Side-chain changes in an antibody Fv modelled against a stress-response A/B barrel protein

The starting design is an antibody Fv that sits across a largely helical face of a bacterial stress-response A/B barrel domain-containing protein. All structures and effects described here are computed, and none has been confirmed by experiment.

Target sequence: MTHNVFFWLKDNQNIKLFESEAIKLTLIDSVDRGTLGKTALTPEREVTDKSFTYHLSLSFSNIDAHNAYQDDSIHKDFVSKCKDMWERVIVYDTEDII

Starting design: VH: QVQLVQSGAEVKKPGASVKVSCKAFGYTSTDYLMHWVRQAPGQGLEWVGWINFRKGITRYAQKFQGRVTMTRDTSISTAYMELSRLRSDDTAVYYCARLPLVDENYGFSWGQGTMVTVSS VL: DIQMTQSPSSVSASVGDRVTIACQASQYIPAFFNWYQQRPGKAPQLLIYAETNLESGVPSRFSGSGSGTDFTLTINSLQPEDFATYYCQQAGINSTTFGGGTKLEIK

This is the structural model for those sequences.
């Protein structure tokens, strides 16, 4: 399964602190693969939403791995340090069908 | 505040191996990376790799792949770096450097260094 | 691979001077950018973390600035204890890279 998190940061935040703390999430043992990205310079389209600041993408082998990630001390530390930096967060969890 | 204490200086011949230890005092969490960084005499800092102290997962600089092995013993809070097939240009001070993965820590806390001399 | 190009390689200055050390990354750094001070015969010590933040106990005469790929360490009103070598670092998760160092010498 893939855990997709889109962050909208408040103005004047320490983006390097956010990036550094978010990247540590990819070291959590139950995470198979992880990336942190920002809005890409693709052409503007009606269906394109470029308003987010960061996209965190984490893959897990199963739901138990995802739950272990949520309970990991590194994840808790990230939330504690960074939750006041964003104004909006949206999560899209997906399961592969192909 | 953590203190890192490394093993003593080593003198080795080319082709030998060396194993340096780094013991952490004053900190009980295992959620950290132990980095190893070397510095040849009169030269800059060169990253060797890291070990995740809790999980034992390692990452090595490409230059050292196949020659370096990093291990740890969580029961005695000690990390190890072993470098094999030593050559004269491996002569350097080898530092361990701790990077916590939790709490407020954004840079390395360094050990005192271990001089490794490789001479024929 | 991210290369860290640090300049100058050495600088001579007098007590009281303002000194600026530059570091350029070959690409965007997604992780921490740090500065270390190393006195002769000693291990490096963290000076500035996350580009601009002073480590505990570091005098306010030290400051860091920059963004993207270009970073600067500034020392205002140089003191005798500041004569050391300074290293920049990109502190990525998969790897870390140091600049070549800047040796600060008394004039």
């Amino acid at each position: 399964m893939t855990h997709n998190v889109f962050f909208w940061l408040k103005d004047n935040q320490n983006i390097k602190l956010f990036e550094s703390e978010a990247i540590k999430l990819t070291l959590i043992d139950s995470v198979d693969r992880g990336t942190l990205g920002k809005t890409a310079l693709t052409p503007e389209r009606e269906v394109t939403d470029k308003s987010f600041t960061y996209h965190l993408s984490l893959s897990f082998s199963n739901i138990d791995a995802h739950n272990a990630y949520q309970d990991d001390s590194i994840h808790k530390d990230f939330v504690s340090k960074c939750k006041d930096m964003w104004e909006r967060v949206i999560v899209y969890d997906t399961e592969d069908i192909i | 505040q953590v203190q890192l204490v490394q093993s003593g200086a080593e003198v080795k011949k080319p082709g030998a191996s060396v194993k340096v230890s780094c013991k952490a005092f004053g900190y009980t969490s295992t959620d950290y990376l132990m980095h190893w960084v070397r510095q040849a005499p009169g030269q800059g800092l060169e990253w060797v790799g890291w070990i995740n102290f809790r999980k034992g997962i390692t990452r090595y600089a490409q230059k050292f792949q196949g020659r370096v092995t990093m291990t740890r013993d969580t029961s005695i809070s000690t990390a190890y770096m072993e470098l094999s097939r030593l050559r004269s240009d491996d002569t350097a001070v080898y530092y361990c450097a701790r990077l916590p993965l939790v709490d407020e820590n954004y840079g390395f806390s360094w050990g005192q260094g271990t001089m490794v001399t490789v001479s024929s | 691979d991210i290369q860290m190009t640090q300049s100058p390689s050495s600088v001579s200055a007098s007590v009281g001077d303002r000194v600026t050390i530059a570091c350029q990354a070959s690409q965007y750094i997604p992780a921490f950018f740090n500065w270390y001070q190393q006195r002769p015969g000693k291990a490096p010590q963290l000076l500035i973390y996350a580009e601009t933040n002073l480590e505990s106990g570091v005098p306010s005469r030290f400051s860091g600035s920059g963004s993207g790929t270009d970073f600067t360490l500034t020392i205002n009103s140089l003191q005798p204890e500041d004569f050391a070598t300074y290293y920049c670092q990109q502190a990525g998760i998969n790897s870390t890279t140091f600049g070549g160092g800047t040796k600060l010498e008394i004039k």

Numbering is sequential along each chain, not by an antibody scheme. Binder residues carry the prefix VH or VL, and unprefixed residues belong to the target.

Target L27 lies in a hydrophobic cluster formed by VH L33, VH W50, VH L101 and VL I93. To one side, CDR-H3 rests on I74 and D77, while CDR-H2 reaches D29 and D72. To the other, CDR-L1 covers the helix from K16 to I23, and VL E51 forms a salt bridge with K16. Each variant is compared with the reference, the best design up to that point, which is initially the starting design.

1. The CDR-H3 changes VH V102I and VH D103E leave predicted binding about the same, and the reference stands. Isoleucine lies against I74 and D77 as valine does. Glutamate keeps the backbone hydrogen bonds to D77 and K81 and no longer holds a like charge close to D77, but the pair brings no net benefit.

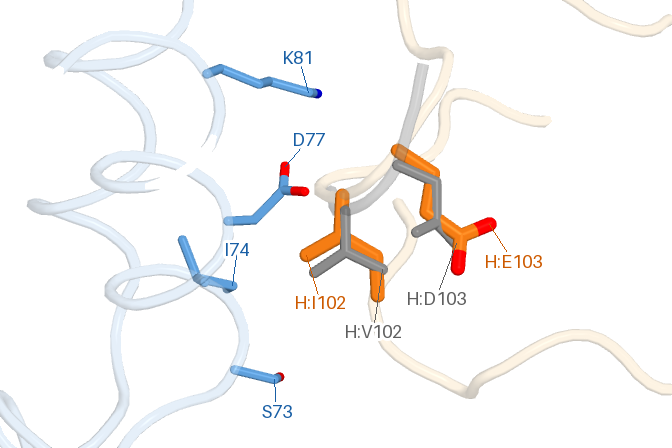
VH V102I and VH D103E near S73, I74, D77 and K81, with old side chains gray, new ones orange and target residues blue. In every panel, a dashed line is a polar contact in that particular model; the text counts only contacts that most of the models share.

2. With VH N105D and VL Y28R, the Fv is predicted to bind more weakly. The CDR-H3 asparagine has no steady contact, whereas the CDR-L1 tyrosine touches K16 and hydrogen-bonds to E19. Arginine might be repelled by K16, but the variant's placement is too uncertain to tell.

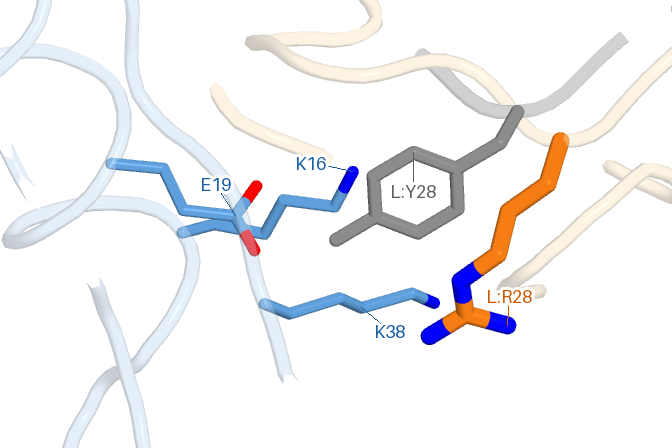
VL Y28R with target K16, E19 and K38.

3. Combining VH E104G with VL N94L gives a far better predicted binder, which becomes the reference. In CDR-L3, an asparagine with no steady partner gives way to a leucine against I23 and L27, plausibly extending the hydrophobic cluster. The CDR-H3 glycine gives up only a glancing contact with K81. Nearby contacts rearrange, with VH L101 gaining a backbone hydrogen bond to K24, so either change may contribute.

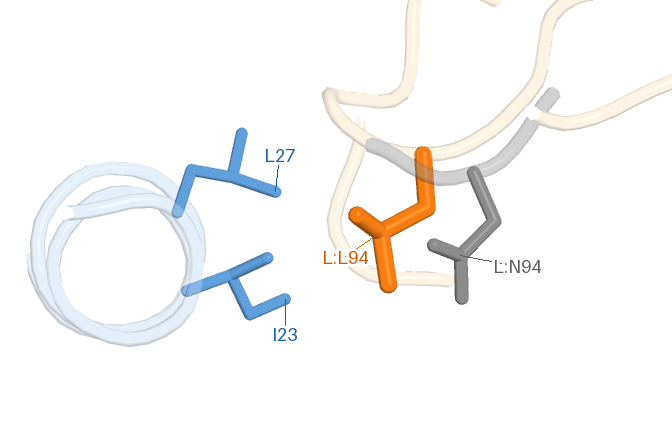
VL N94L beside target I23 and L27.

4. For VH K55E with VL F32Q, the predicted effect is strongly negative. In the reference, the CDR-H2 lysine lies along D29 and hydrogen-bonds to the V31 backbone, while the CDR-L1 phenylalanine covers K16 and L17. No reliable pose emerges, though repulsion from D29 and loss of aromatic packing are both plausible causes.

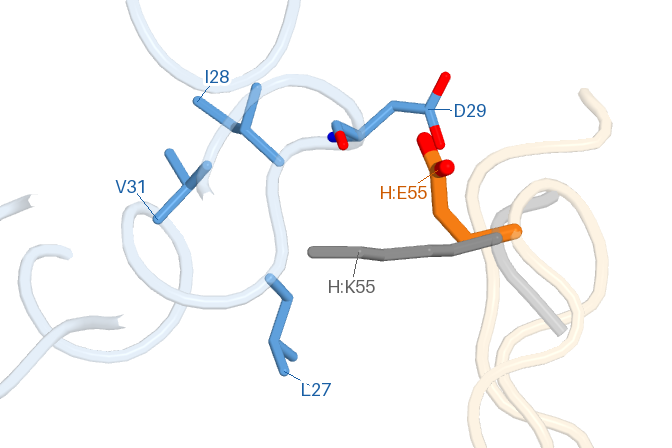
VH K55E laid onto the reference pose, near target L27, I28, D29 and V31.

5. VL Y28Q and VL I93W make predicted binding much weaker. Glutamine loses the tyrosine's contacts with K16 and E19. Tryptophan still meets I23 and K24 and hydrogen-bonds to S20, but VH L101 loses its packing against K24, as does VH Y106 against S20. The large ring may crowd its neighbours.

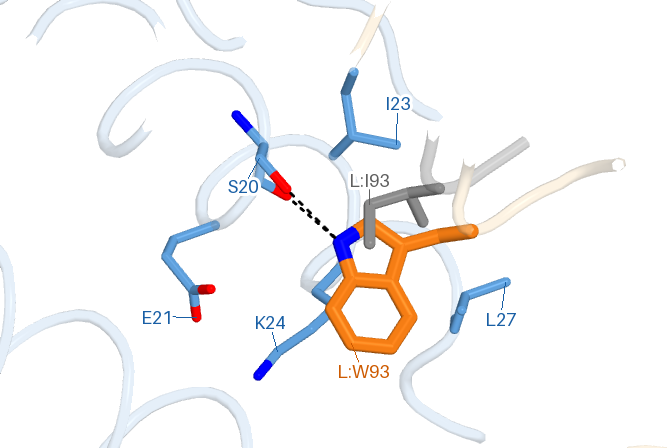
VL I93W among target S20, E21, I23, K24 and L27.

6. Together, VH L33N, VH L101Q and VL F32Y are predicted to destabilize the complex greatly. Both leucines contact L27 in the reference, so polar amides probably weaken the central cluster. Tyrosine adds a hydroxyl to the ring that covers K16 and L17. The variant's own contacts are uncertain.

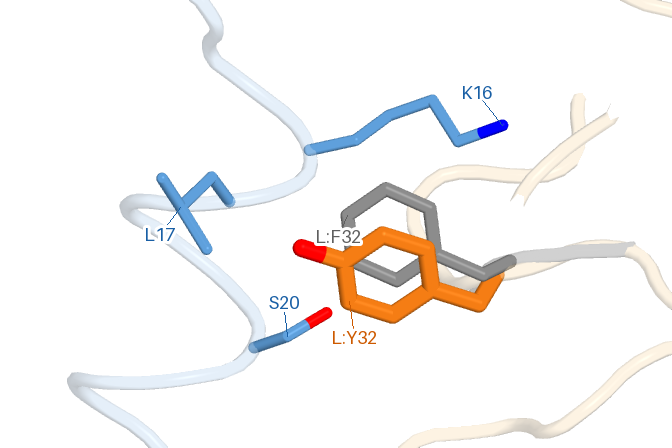
VL F32Y laid onto the reference pose, beside target K16, L17 and S20.

7. The variant carrying VH R54E, VH Y106H and VL I93F is a far poorer predicted binder. An acid replaces the arginine paired with D72, histidine replaces the tyrosine bonded to E21, and a rigid ring replaces the isoleucine against S20, I23 and K24. Any of these could matter, and no dependable pose distinguishes them.

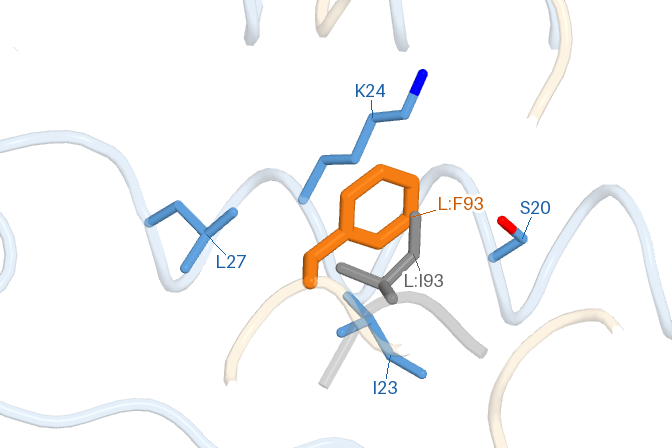
VL I93F with target S20, I23, K24 and L27.

8. With VL I93Q and VL L94H in CDR-L3, predicted binding is far weaker. The pose shifts, glutamine hydrogen-bonds to T26 and the G34 backbone, and histidine finds no steady partner. VH L33 also leaves L27. The new polar bonds apparently cannot replace the aliphatic packing around I23 and L27.

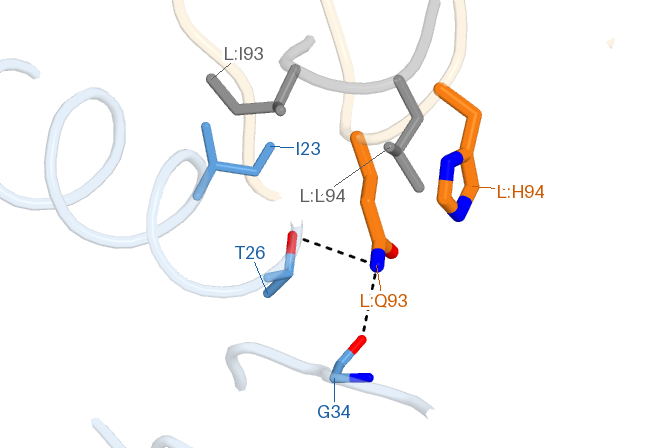
VL I93Q and VL L94H near target I23, T26 and G34, with the old binder laid onto the new pose.

9. VH R54H, VH V102H and VH Y106T have a large negative predicted effect. VH H54 trades the D72 salt bridge for contact with D29, and VH H102 meets S73 and I74 instead of I74 and D77. Threonine, presumably too short, loses the tyrosine's contacts with S20, E21 and K24.

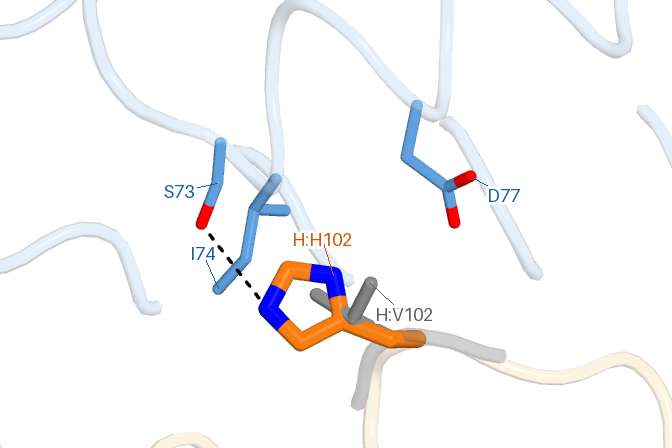
VH V102H beside target S73, I74 and D77.

10. An Fv with VH L101D, VL A31R and VL F32V is predicted to bind much more weakly. It cannot be placed with confidence. Judging from the reference, aspartate would bury a charge against L27 and I74, arginine would bring positive charge near K16, and valine would cover less of L17.

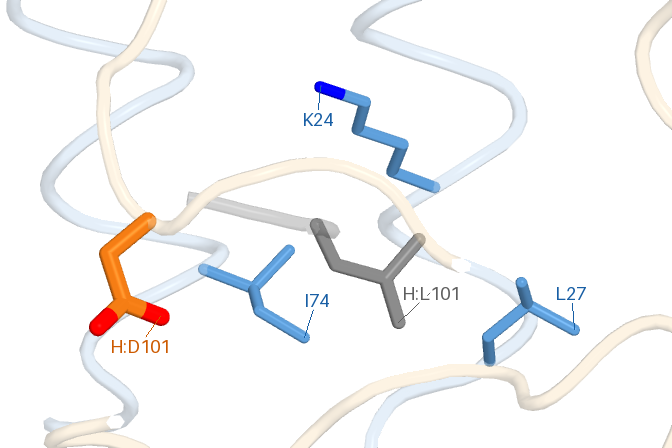
VH L101D laid onto the reference pose, among target K24, L27 and I74.

11. VH N52R, VH Y106F and VL P30I yield a much poorer predicted binder. Arginine gains a salt bridge with D72 but gives up the asparagine's hydrogen bond to the L27 backbone. Phenylalanine lies against L17 and S20 but lacks the hydroxyl that bonds to E21. Isoleucine keeps the proline's contacts with E19 and I23, so the lost hydrogen bonds are a plausible cause.

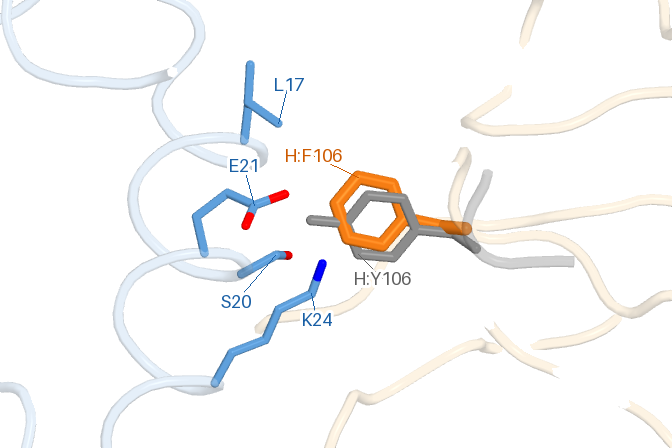
VH Y106F near target L17, S20, E21 and K24.

12. Pairing VL F32M with VL I93R is predicted to destabilize the complex severely. The resulting pose is unreliable. Methionine removes the flat ring over K16 and L17, and arginine would put a positive charge beside K24 and hydrophobic I23, probably a poor fit.

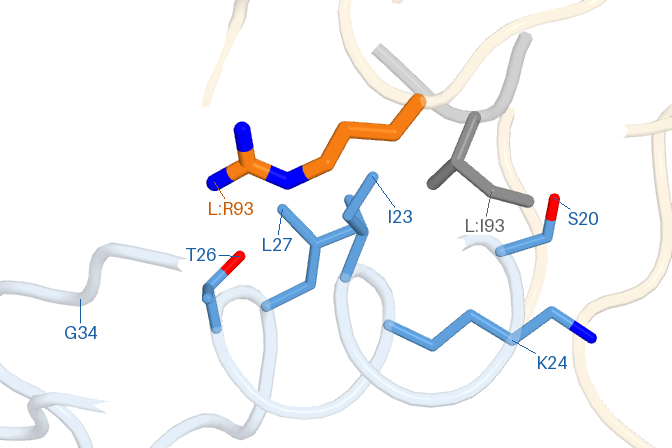
VL I93R laid onto the reference pose, with target residues including S20, I23, K24 and L27.

13. With VH R54S, VL Y28G and VL E51D, the Fv is predicted to bind more tightly and becomes the reference. Serine exchanges the D72 salt bridge for a hydrogen bond to D29, and the shorter CDR-L2 acid still pairs with K16. Glycine makes no steady contact. The old arginine and tyrosine thus appear dispensable here, although the contacts do not reveal the source of the gain.

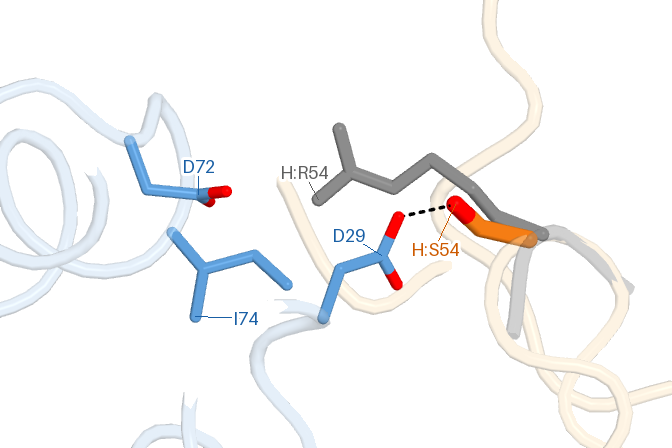
VH R54S with target D29, D72 and I74.

14. The predicted effect of VL A31G with VL I93F is strongly negative. Glycine preserves the backbone hydrogen bond to K16, while phenylalanine keeps S20 and K24 but loses I23. A ring may fit this helix less well than a branched aliphatic chain, and glycine may also loosen CDR-L1.

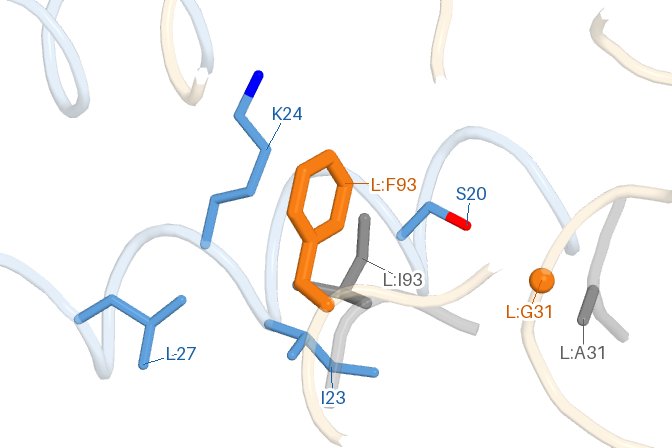
VL I93F and VL A31G, with target S20, I23, K24 and L27.

15. VH Y106W and VL D51W make predicted binding far weaker. They remove the hydroxyl that bonds to E21 and the carboxylate that pairs with K16. Lost polar pairing and added bulk are likely causes, though the variant settles into no trustworthy pose.

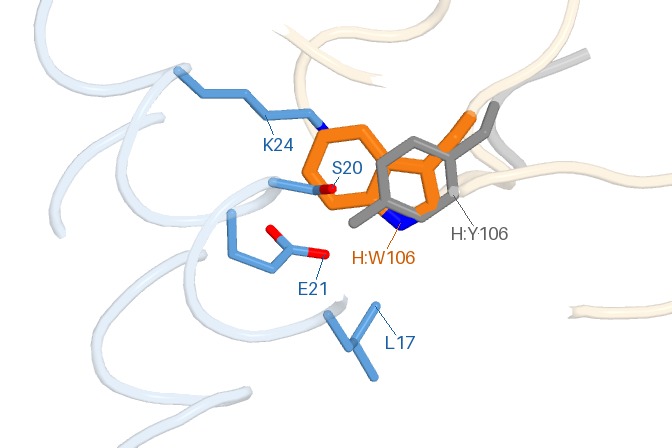
VH Y106W with target L17, S20, E21 and K24.

16. VH D31N and VH I57E are predicted to stabilize the complex, and both pass into the reference. In CDR-H1, asparagine keeps the hydrogen bond to S73 and the contact with I74 while removing a negative charge near D72. The CDR-H2 glutamate only grazes L27. Relief of repulsion is the simpler explanation, but neither change is tested alone.

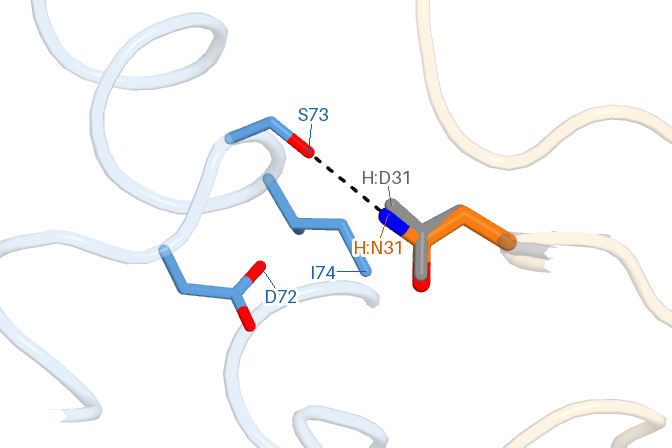
VH D31N beside target D72, S73 and I74.

17. The variant with VH E57S and VL D51M is predicted to bind more weakly and is not retained. Serine gives up only a marginal contact with L27. Methionine loses the salt bridge to K16, and VL A31 and VL F32 also let go of that lysine, suggesting that the acid helps hold it against CDR-L1.

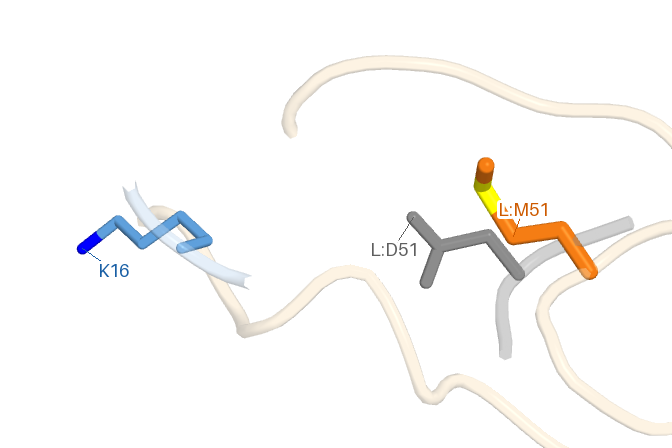
VL D51M and target K16.

The best design overall is variant 16, a far better predicted binder than the start, with a confidently modelled interface. It carries D31N, R54S, I57E and E104G in VH, and Y28G, E51D and N94L in VL.

Final design: VH: QVQLVQSGAEVKKPGASVKVSCKAFGYTSTNYLMHWVRQAPGQGLEWVGWINFSKGETRYAQKFQGRVTMTRDTSISTAYMELSRLRSDDTAVYYCARLPLVDGNYGFSWGQGTMVTVSS VL: DIQMTQSPSSVSASVGDRVTIACQASQGIPAFFNWYQQRPGKAPQLLIYADTNLESGVPSRFSGSGSGTDFTLTINSLQPEDFATYYCQQAGILSTTFGGGTKLEIK

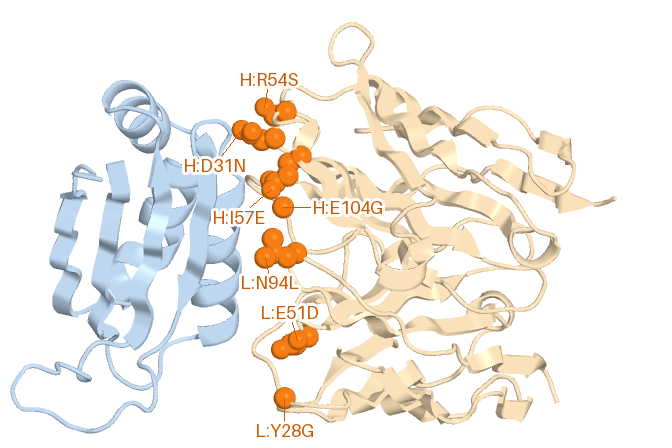
The final complex, with the target pale blue, the binder pale orange and side chains that differ from the start as orange spheres.

Because every variant combines changes, the preferences at single positions remain inferences. The predictions favor a hydrophobic centre over I23, L27 and I74, built from the VH W50 ring and branched aliphatic side chains at VH L33, VH L101, VH V102, VL I93 and VL L94. Beside it, they favor the phenyl ring of VL F32 over K16 and L17, and VH Y106 with its hydroxyl toward E21.

At the rim, the favored arrangement has an acid, VL D51, facing K16 and a neutral amide, VH N31, near D72 and S73. VH N52, VH S54 and VH K55 supply hydrogen bonds along the target from L27 to V31. The predictions argue against polar or charged groups in the centre, aromatic rings in place of VL I93, acids close to D29 or D72, and gaining a new polar bond at the expense of established packing.